A binder to this face of the small ribosomal subunit protein bS16, from Lentisphaerota, has to handle two kinds of chemistry at once. Arginines and lysines crowd its strands and loops, and their charges are costly to bury without a partner, yet between them lie nonpolar side chains that favor being covered. The binder here is a 122-residue nanobody. All structures are predicted, and every verdict on binding is computed from them rather than measured.

Target sequence: MSVVIRLRRTGKRNAACHRIVVTDSRKPRDGSFLENIGVYDPRHKFEKIDLERVDYWIPRGAQPSETVAAIIKRARAGQSPDATSSAAAEAAKTEA

Starting nanobody: QVQLVESGGGLVQAGASLRLSCAASGSTSSGGEYVMGWYRQAPGKQRELVAAIHIEFGVTNYADSVKGRFTISRDRAKNMVYLQMNSLKPEDTAVYYCNFEYYGDYYDEDSWGQGTQVTVSS

This is the structural model for those sequences.
Amino acid sequence: MSVVIRLRRTGKRNAACHRIVVTDSRKPRDGSFLENIGVYDPRHKFEKIDLERVDYWIPRGAQPSETVAAIIKRARAGQSPDATSSAAAEAAKTEA
Amino acid sequence: QVQLVESGGGLVQAGASLRLSCAASGSTSSGGEYVMGWYRQAPGKQRELVAAIHIEFGVTNYADSVKGRFTISRDRAKNMVYLQMNSLKPEDTAVYYCNFEYYGDYYDEDSWGQGTQVTVSS
Repeated sequence: MSVVIRLRRTGKRNAACHRIVVTDSRKPRDGSFLENIGVYDPRHKFEKIDLERVDYWIPRGAQPSETVAAIIKRARAGQSPDATSSAAAEAAKTEA
Repeated sequence: QVQLVESGGGLVQAGASLRLSCAASGSTSSGGEYVMGWYRQAPGKQRELVAAIHIEFGVTNYADSVKGRFTISRDRAKNMVYLQMNSLKPEDTAVYYCNFEYYGDYYDEDSWGQGTQVTVSS
């Protein structure tokens, strides 16, 4: 099973809003997904991703799309700039 | 269909504050994307975005002209959205409209309230 993190278009006529979803790469784009972990809506300038769920799926082989990878990088820079320094990140990983 | 009821508008002097409220009534089942916001329209001008909020994730966006003065917030349990307007200027005079956008797999909705007048005198 190959797991990806990609954008899924929301709505039938007004597709300005996308979900950030974890899904099996073999499933159709408009099919079921495993988890909704965020929103990306450039028209409303909304951008948010659940980094705890990203940290769960990436080690388990999930492959983010190029756009999602950029969103993840921006979210990490904004949430915990000092977490790149050390122990807090290791402590969170050990506890999981 | 969702119905929207705005309240909190009025006449105030420059520098004052107002808080607008918008209640959404009707079925708001889980599933799909919900975006609510405030738009305003001054006489002879086009309706413009003031602020928007994604209901589930709480992420917001503001027009440049109101950044630092206005704050949008929501109460998910009551299906309420608020606009706190501080340091009001005469240029903020307009009819303020609540907007509800829903994006689902079966239908989309783009609903508007009747509007509430905000007038800021110098």

Residues are numbered sequentially along each chain, not by an antibody scheme. In the starting model, the binder's Val35 in CDR1 and much of CDR2 gather around the target's His44, Phe46 and the strand from Ile37 to Val39. CDR3 reaches toward the target's Gly11 and Lys12. Each mutant is compared with its parent, the best design up to that point, and all mutations are in the binder.

The first mutant combines Glu33→Met, His54→Phe and Asp108→Ser, and the result is a predicted loss in binding. In the parent, Glu33 in CDR1 forms a salt bridge with the target's Arg19, His54 in CDR2 rests on its Val39 and Phe46, and Asp108 in CDR3 hydrogen bonds to its backbone at Lys12 and Arg13. The mutant cannot be placed reliably on the target, so its contacts are unknown and the cause is unclear.

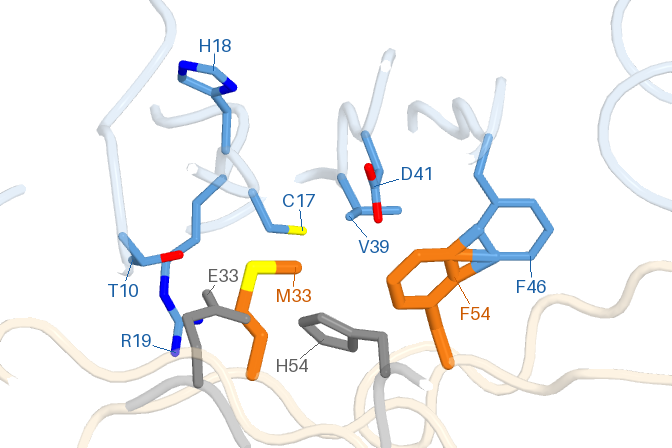
Glu33→Met and His54→Phe near the target's Cys17, Arg19, Val39 and Phe46, with old side chains gray, new ones orange and target residues blue. Only one of the repeated predictions is pictured each time, with dashes for its possible hydrogen bonds; some don't hold up in repeat predictions, and the text doesn't count them.

With Phe57→Tyr and Glu101→Asp, predicted affinity is lower than the parent's. Phe57 in CDR2 lies across the target's Ile37, Gly38, Val39 and Lys48, while Glu101 in CDR3 hydrogen bonds to the target's His44. No dependable pose emerges. The added hydroxyl may suit the strand poorly, or the shorter acid may fall short of the histidine.

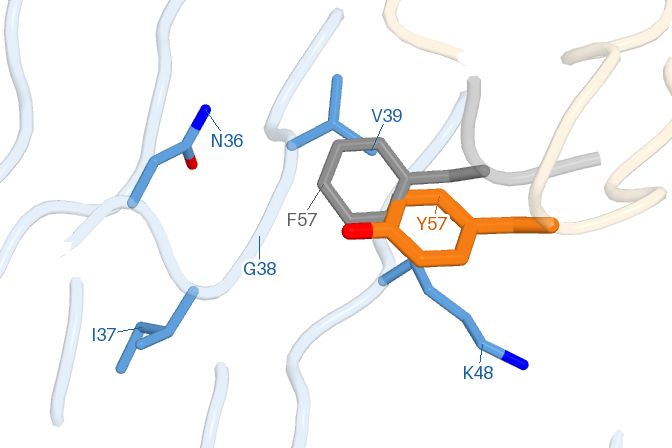
Phe57→Tyr beside the target's Ile37, Gly38, Val39 and Lys48.

In a word, the prediction for His54→Lys, Tyr103→Arg and Asp108→Val is worse. His54 and Asp108 give up the side chains behind their contacts, and Tyr103 in CDR3 only grazes the target's Thr10, Gly11, Cys17 and His44 in the parent. The new complex is uncertain, but adding positive charge and removing an acid plausibly works against so basic a site.

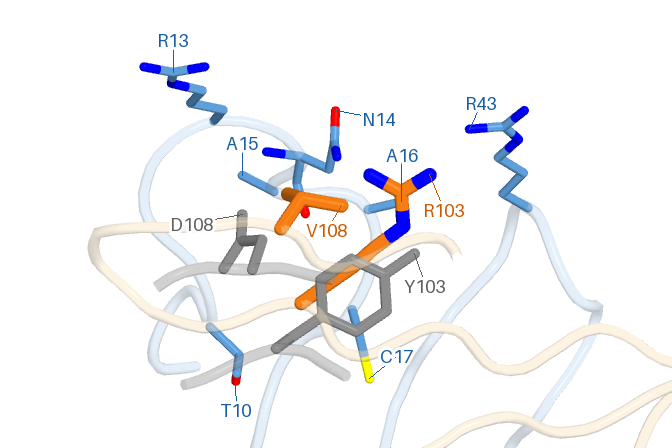
Tyr103→Arg and Asp108→Val, laid onto the parent's pose, near the target's Thr10, Arg13, Ala15 and Arg43.

Asn61→Pro with Asp108→Leu, modelled against the target, shows a loss in affinity. Asn61 in CDR2 hydrogen bonds to the backbone of the target's His44 and leans on Lys45. Proline cannot supply that side-chain bond and also constrains the binder's backbone, which may matter, though leucine removes polar contacts too. The binding geometry is unresolved.

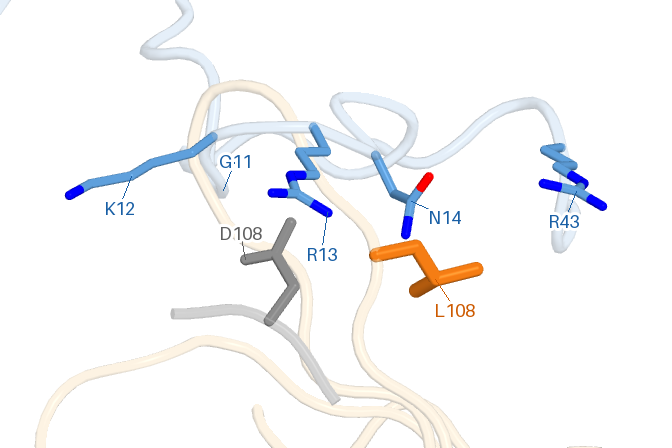
Asp108→Leu, laid onto the parent's pose, by the target's Gly11, Lys12 and Arg13.

For Gly32→Ala, Glu101→Arg and Asp105→Tyr, the computed result is weaker binding than the parent's. Gly32 in CDR1 skims the target's Arg19, Glu101 bonds to its His44, and Asp105 in CDR3 pairs with its Arg8. The model finds no convincing placement. Losing both acids while gaining an arginine probably makes the approach less favorable.

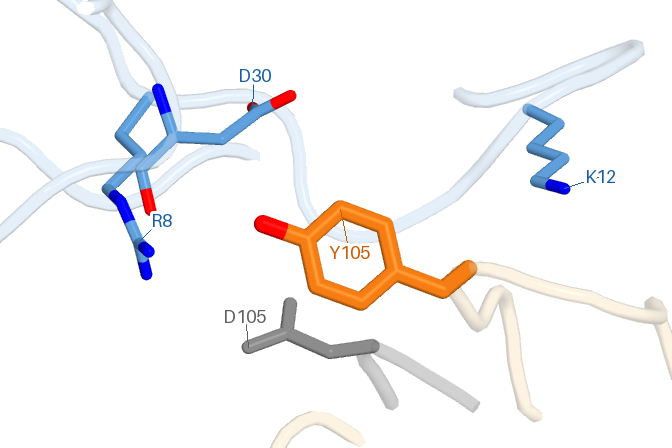
Asp105→Tyr with the target's Arg8, Lys12 and Asp30.

The mutant carrying Glu33→Ser and Tyr106→Glu has a predicted affinity similar to the parent's. Ser33 loses the salt bridge to the target's Arg19 and only brushes Thr10 and Cys17. In CDR3, Glu106 makes no lasting contact where tyrosine grazed the target's Lys12, although the binder's Asp108 now packs there. The Arg19 bridge therefore seems dispensable, unless the other changes compensate. The parent is retained.

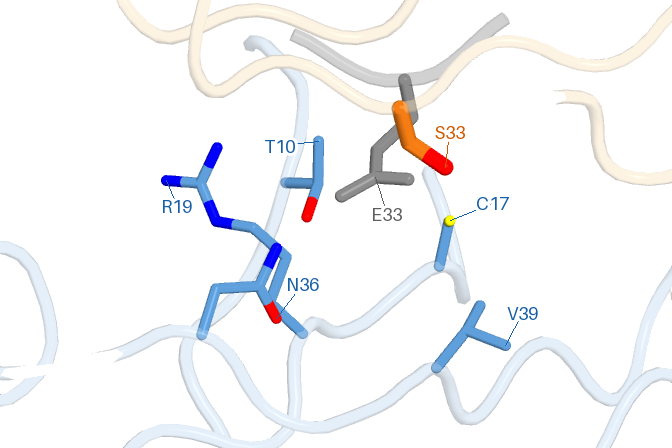
Glu33→Ser near the target's Thr10, Cys17 and Arg19.

Glu101→Arg with Tyr106→His is, in a word, worse by prediction, and its pose is unreliable. Tyr106 has only a glancing contact with the target's Lys12 to lose. That makes the charge reversal at 101, which replaces the acid bonded to the target's His44, the likelier cause.

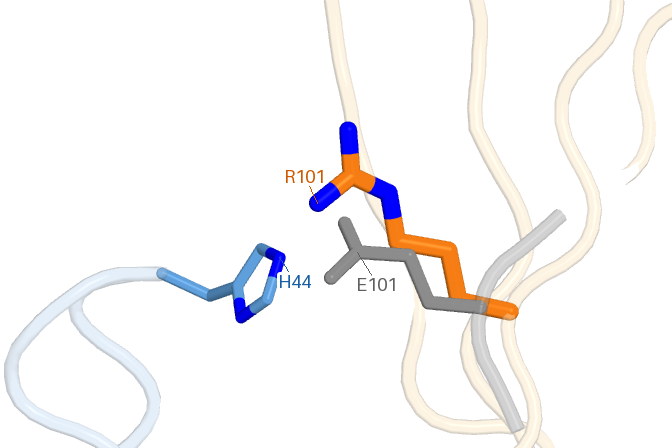
Glu101→Arg next to the target's His44.

Against the target, Gly32→Gln, Ile53→Glu and Asp105→Gln give a drop in computed affinity. Gly32 and CDR2's Ile53 make only faint contact in the parent, with the target's Arg19 and Phe46 respectively. Gln105 lacks the charge for a salt bridge to Arg8, and an acid at 53 could disturb the nanobody's own packing. Without a trustworthy complex, both explanations remain tentative.

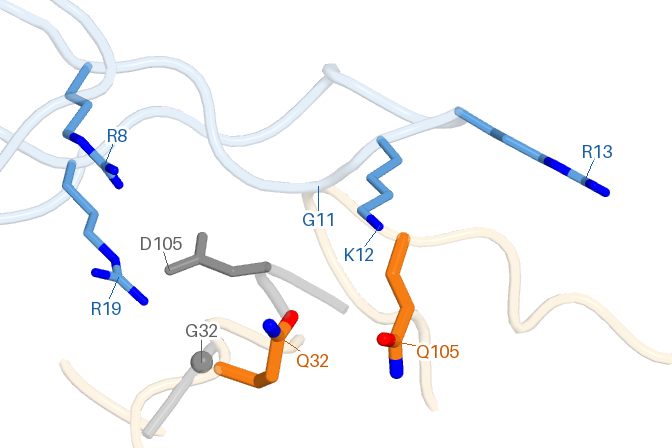
Asp105→Gln and Gly32→Gln, laid onto the parent's pose, with the target's Arg8, Lys12 and Arg19.

When Gly32→Ala, Val59→Ile and Glu101→Arg are examined together, binding is predicted to fall. Val59 in CDR2 sits against the target's Phe46, where isoleucine would add a little bulk. Again no pose is well defined. Arg101 recurs in losing mutants with different companions, which strengthens the suspicion against it without isolating it.

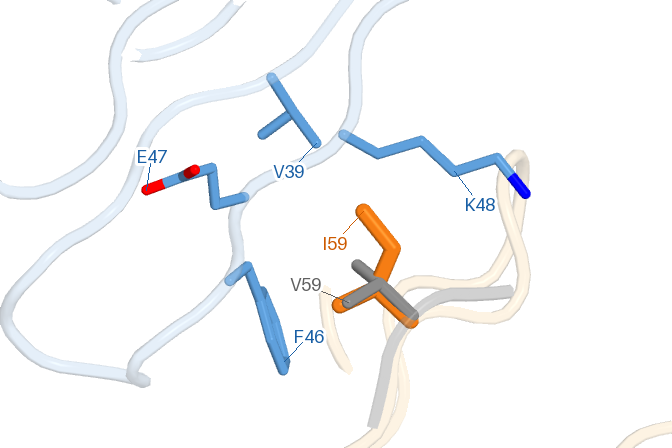
Val59→Ile among the target's Val39, Phe46 and Lys48.

With Val35→Ile and Ile53→Met, expected affinity is higher than the parent's. Ile35 covers the target's His44 and Phe46 as valine did, and Met53 remains at the edge of Phe46. The new contacts appear elsewhere: the binder's Glu33 hydrogen bonds to Thr10, its Glu56 pairs with Arg19, and its Val59 reaches Lys48. Slightly different nonpolar packing may seat the whole nanobody better. This mutant becomes the parent.

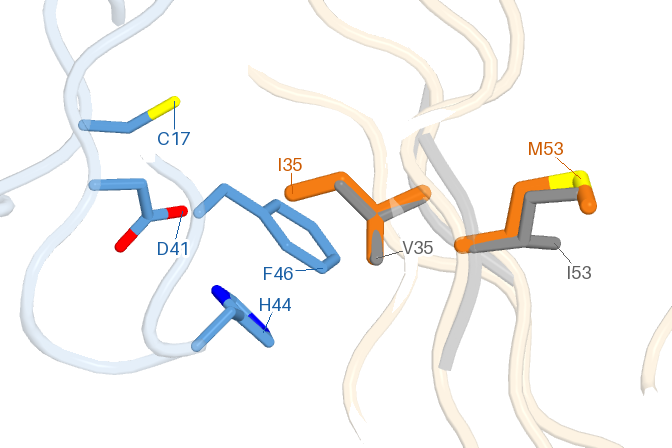
Val35→Ile and Ile53→Met, with the old binder laid onto the new pose, near the target's Cys17, His44 and Phe46.

The one-word forecast for Ile35→Leu and Gly104→Asp is worse. Ile35 lies on the target's His44 and Phe46, and Gly104 in CDR3 passes close to its Thr10, Gly11 and Lys12. The mutant's position on the target is uncertain. Leucine's different branching may fit less well, or the turn at 104 may have no room for a side chain, even an acidic one.

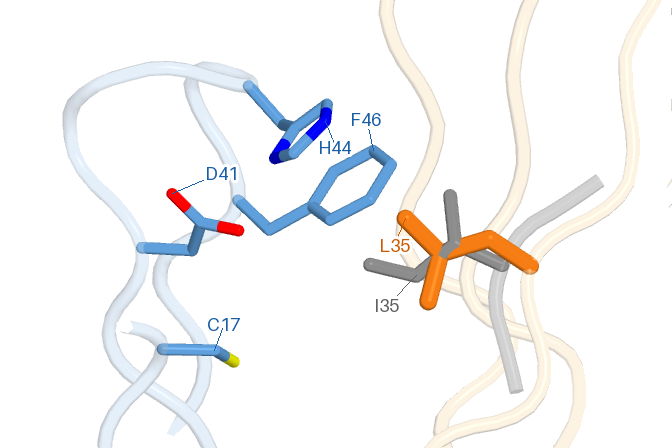
Ile35→Leu facing the target's Cys17, His44 and Phe46.

Glu101→Leu with Tyr103→Ala brings a large loss in modelled affinity. In this parent, Glu101 forms a salt bridge with the target's Arg43 as well as bonding to His44, and Tyr103 covers Thr10 and Ala15 while hydrogen bonding to Arg43. Neither replacement can make those side-chain bonds, and no credible pose remains. Stripping both partners from Arg43 and shrinking the packed surface is a likely explanation.

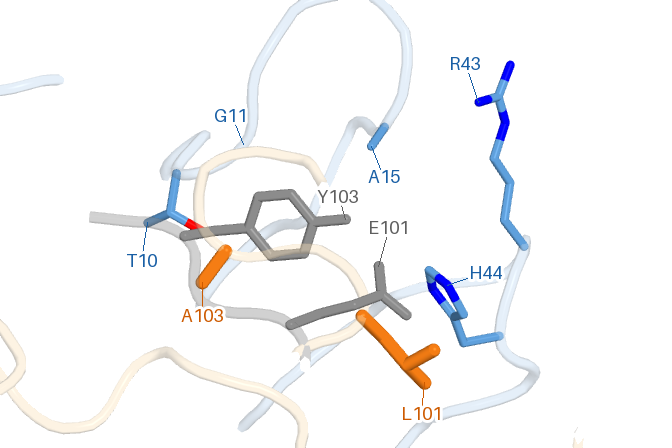
Tyr103→Ala and Glu101→Leu with the target's Thr10, Ala15, Arg43 and His44.

For Gly31→Ile and Tyr107→Leu, the result is a steep predicted loss relative to the parent, with no settled pose. Gly31 in CDR1 only skirts the target's Arg19, and Tyr107 in CDR3 its Lys12. Such light contacts do not explain the size of the loss, so loop shape may be involved.

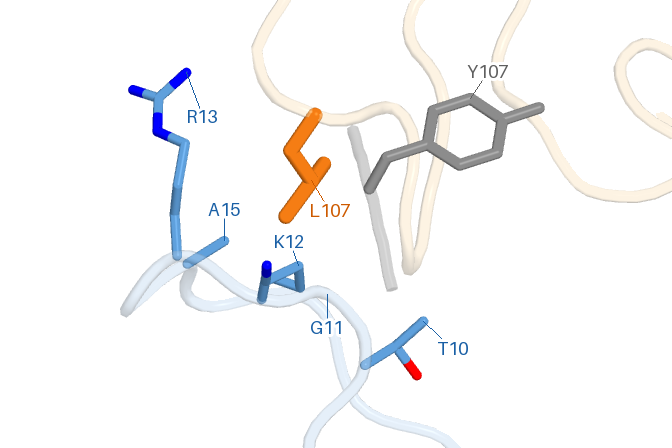
Tyr107→Leu, laid onto the parent's pose, by the target's Gly11, Lys12 and Arg13.

The mutant with Phe57→Trp and Asp108→Met has higher predicted affinity. Trp57 keeps the strand contacts and the backbone hydrogen bond to the target's Lys48, and its larger ring extends to Asn36. Met108 trades bonds to the Lys12 and Arg13 backbone for packing on Ala15. The binder's Tyr103 spreads onto Gly11 and Ala16, and its Gly31 backbone bonds to Arg19, while the Glu33–Thr10 and Glu56–Arg19 links disappear. Broader packing seems to outweigh the lost polar contacts, and Asp108 is evidently not essential. Both mutations are carried forward.

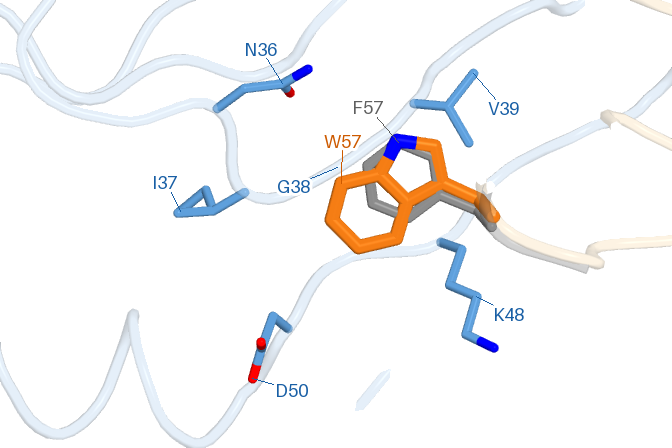
Phe57→Trp along the target's Asn36, Ile37, Gly38, Val39 and Lys48.

Summed up in a word, Ala52→Val with Tyr106→Asp is predicted to be better. Val52 in CDR2 touches the target's His44 as well as Phe46, which alanine already reached. Asp106 replaces a loosely placed ring with a salt bridge to the target's Arg9 and a backbone-to-backbone hydrogen bond with Gly11, and the binder's Met108 gains contact with Lys12. Glutamate at 106 found no partner in the starting design, so side-chain length or the changed surroundings may matter as well as charge. This is the new parent.

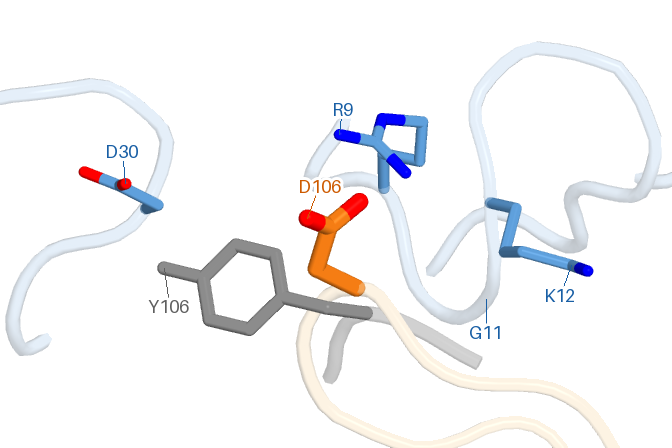
Tyr106→Asp near the target's Arg9, Gly11 and Lys12.

Modelled on the target, Ile35→Leu, Trp57→Tyr and Asp106→Leu cause a large loss in affinity. Leu35 still meets the target's His44 and Phe46. Tyr57 hydrogen bonds to the Gly38 backbone but no longer covers Asn36 or Ile37. Leu106 loses the bonds to Arg9 and Gly11, and the binder's Met108 leaves Lys12. The changes at 57 and 106 offer the clearest explanation, as each undoes a recently gained contact.

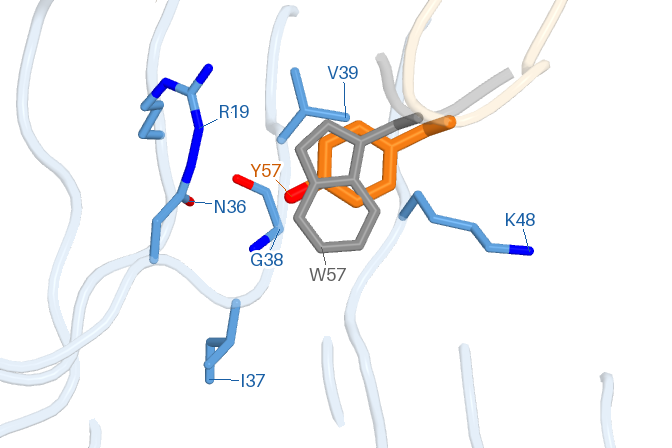
Trp57→Tyr beside the target's Asn36, Ile37, Gly38 and Val39.

With Val52→Met and Gly58→Phe, computed binding falls below the parent's. Met52 touches the same target residues as valine, His44 and Phe46, and position 58 in CDR2 has no steady contact before or after. The binder's Tyr103 gains His44 while its Met108 loses Lys12. These shifts explain little, though crowding at 52 or lost glycine flexibility could contribute.

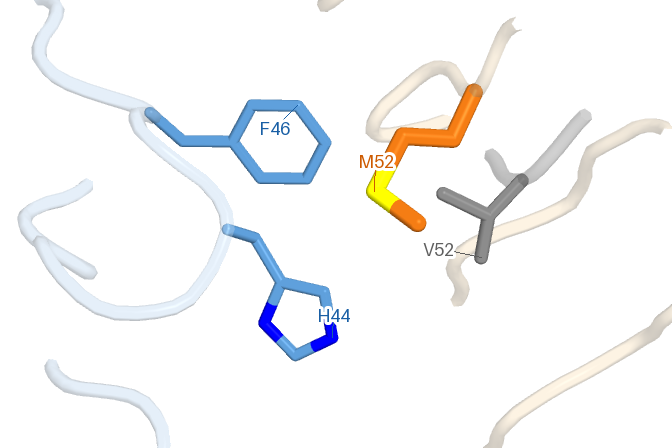
Val52→Met against the target's His44 and Phe46.

For Thr28→Val, Glu33→Ser and Tyr34→Glu, all in CDR1, predicted affinity is higher than the parent's. Positions 28 and 34 stay clear of the target. Ser33 gives up the salt bridge to Arg19 but hydrogen bonds to Thr10 and remains on Cys17. The binder's Gly32 backbone now bonds to Arg19 and its Ile35 reaches Cys17, although Met108 loses Lys12. A smaller residue at 33 may let the loop settle closer, but serine brought no gain in the earlier mutant, so its surroundings probably matter. All three mutations are kept.

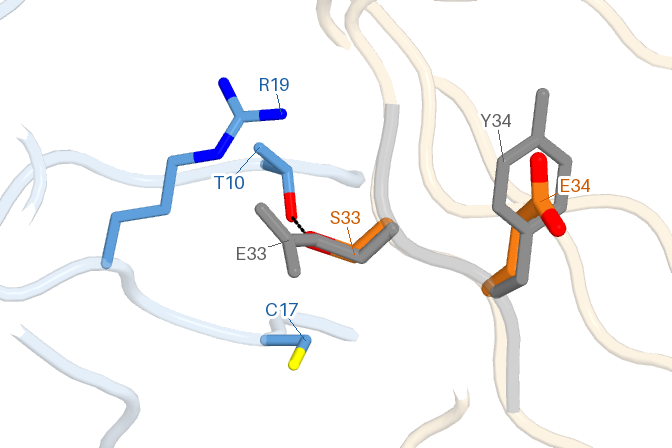
Glu33→Ser and Tyr34→Glu with the target's Thr10, Cys17 and Arg19.

This mutant is the best design overall, with a confidently modelled interface and far better predicted binding than the start. It carries Thr28→Val, Glu33→Ser, Tyr34→Glu, Val35→Ile, Ala52→Val, Ile53→Met, Phe57→Trp, Tyr106→Asp and Asp108→Met.

Final nanobody: QVQLVESGGGLVQAGASLRLSCAASGSVSSGGSEIMGWYRQAPGKQRELVAVMHIEWGVTNYADSVKGRFTISRDRAKNMVYLQMNSLKPEDTAVYYCNFEYYGDDYMEDSWGQGTQVTVSS

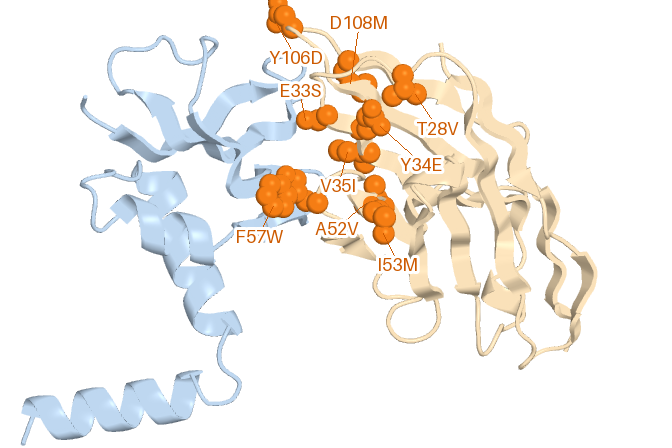
The whole final complex, with the target pale blue, the binder pale orange and side chains that differ from the start as orange spheres.

No mutation is tested alone, so the preferences are inferred from combinations. The predictions favor compact nonpolar side chains around the target's His44 and Phe46: the binder's Ile35, Val52 and Val59, flanked by His54 and the backbone-bonding Asn61. They favor a broad aromatic, Trp57, over the target's strand from Asn36 to Val39. In CDR3, they favor Glu101 for the target's His44, Tyr103 to cover Thr10 and Ala15 to Cys17 while bonding to Arg43, Asp106 for Arg9, and Met108 on Ala15. Glycines at 31, 32 and 104 let the binder's backbone bond to the target's Arg19 and Gly11, and a small polar Ser33 suits Thr10.

The predictions argue against adding arginine or lysine at this basic site, replacing Glu101, His54 or Tyr103, and putting side chains on those glycines. Leucine at 35 and tyrosine at 57 also appear only in losing mutants. Negative charge alone is not enough: the modelled interface does best with acids placed where they reach a partner, and with close packing and backbone hydrogen bonds elsewhere.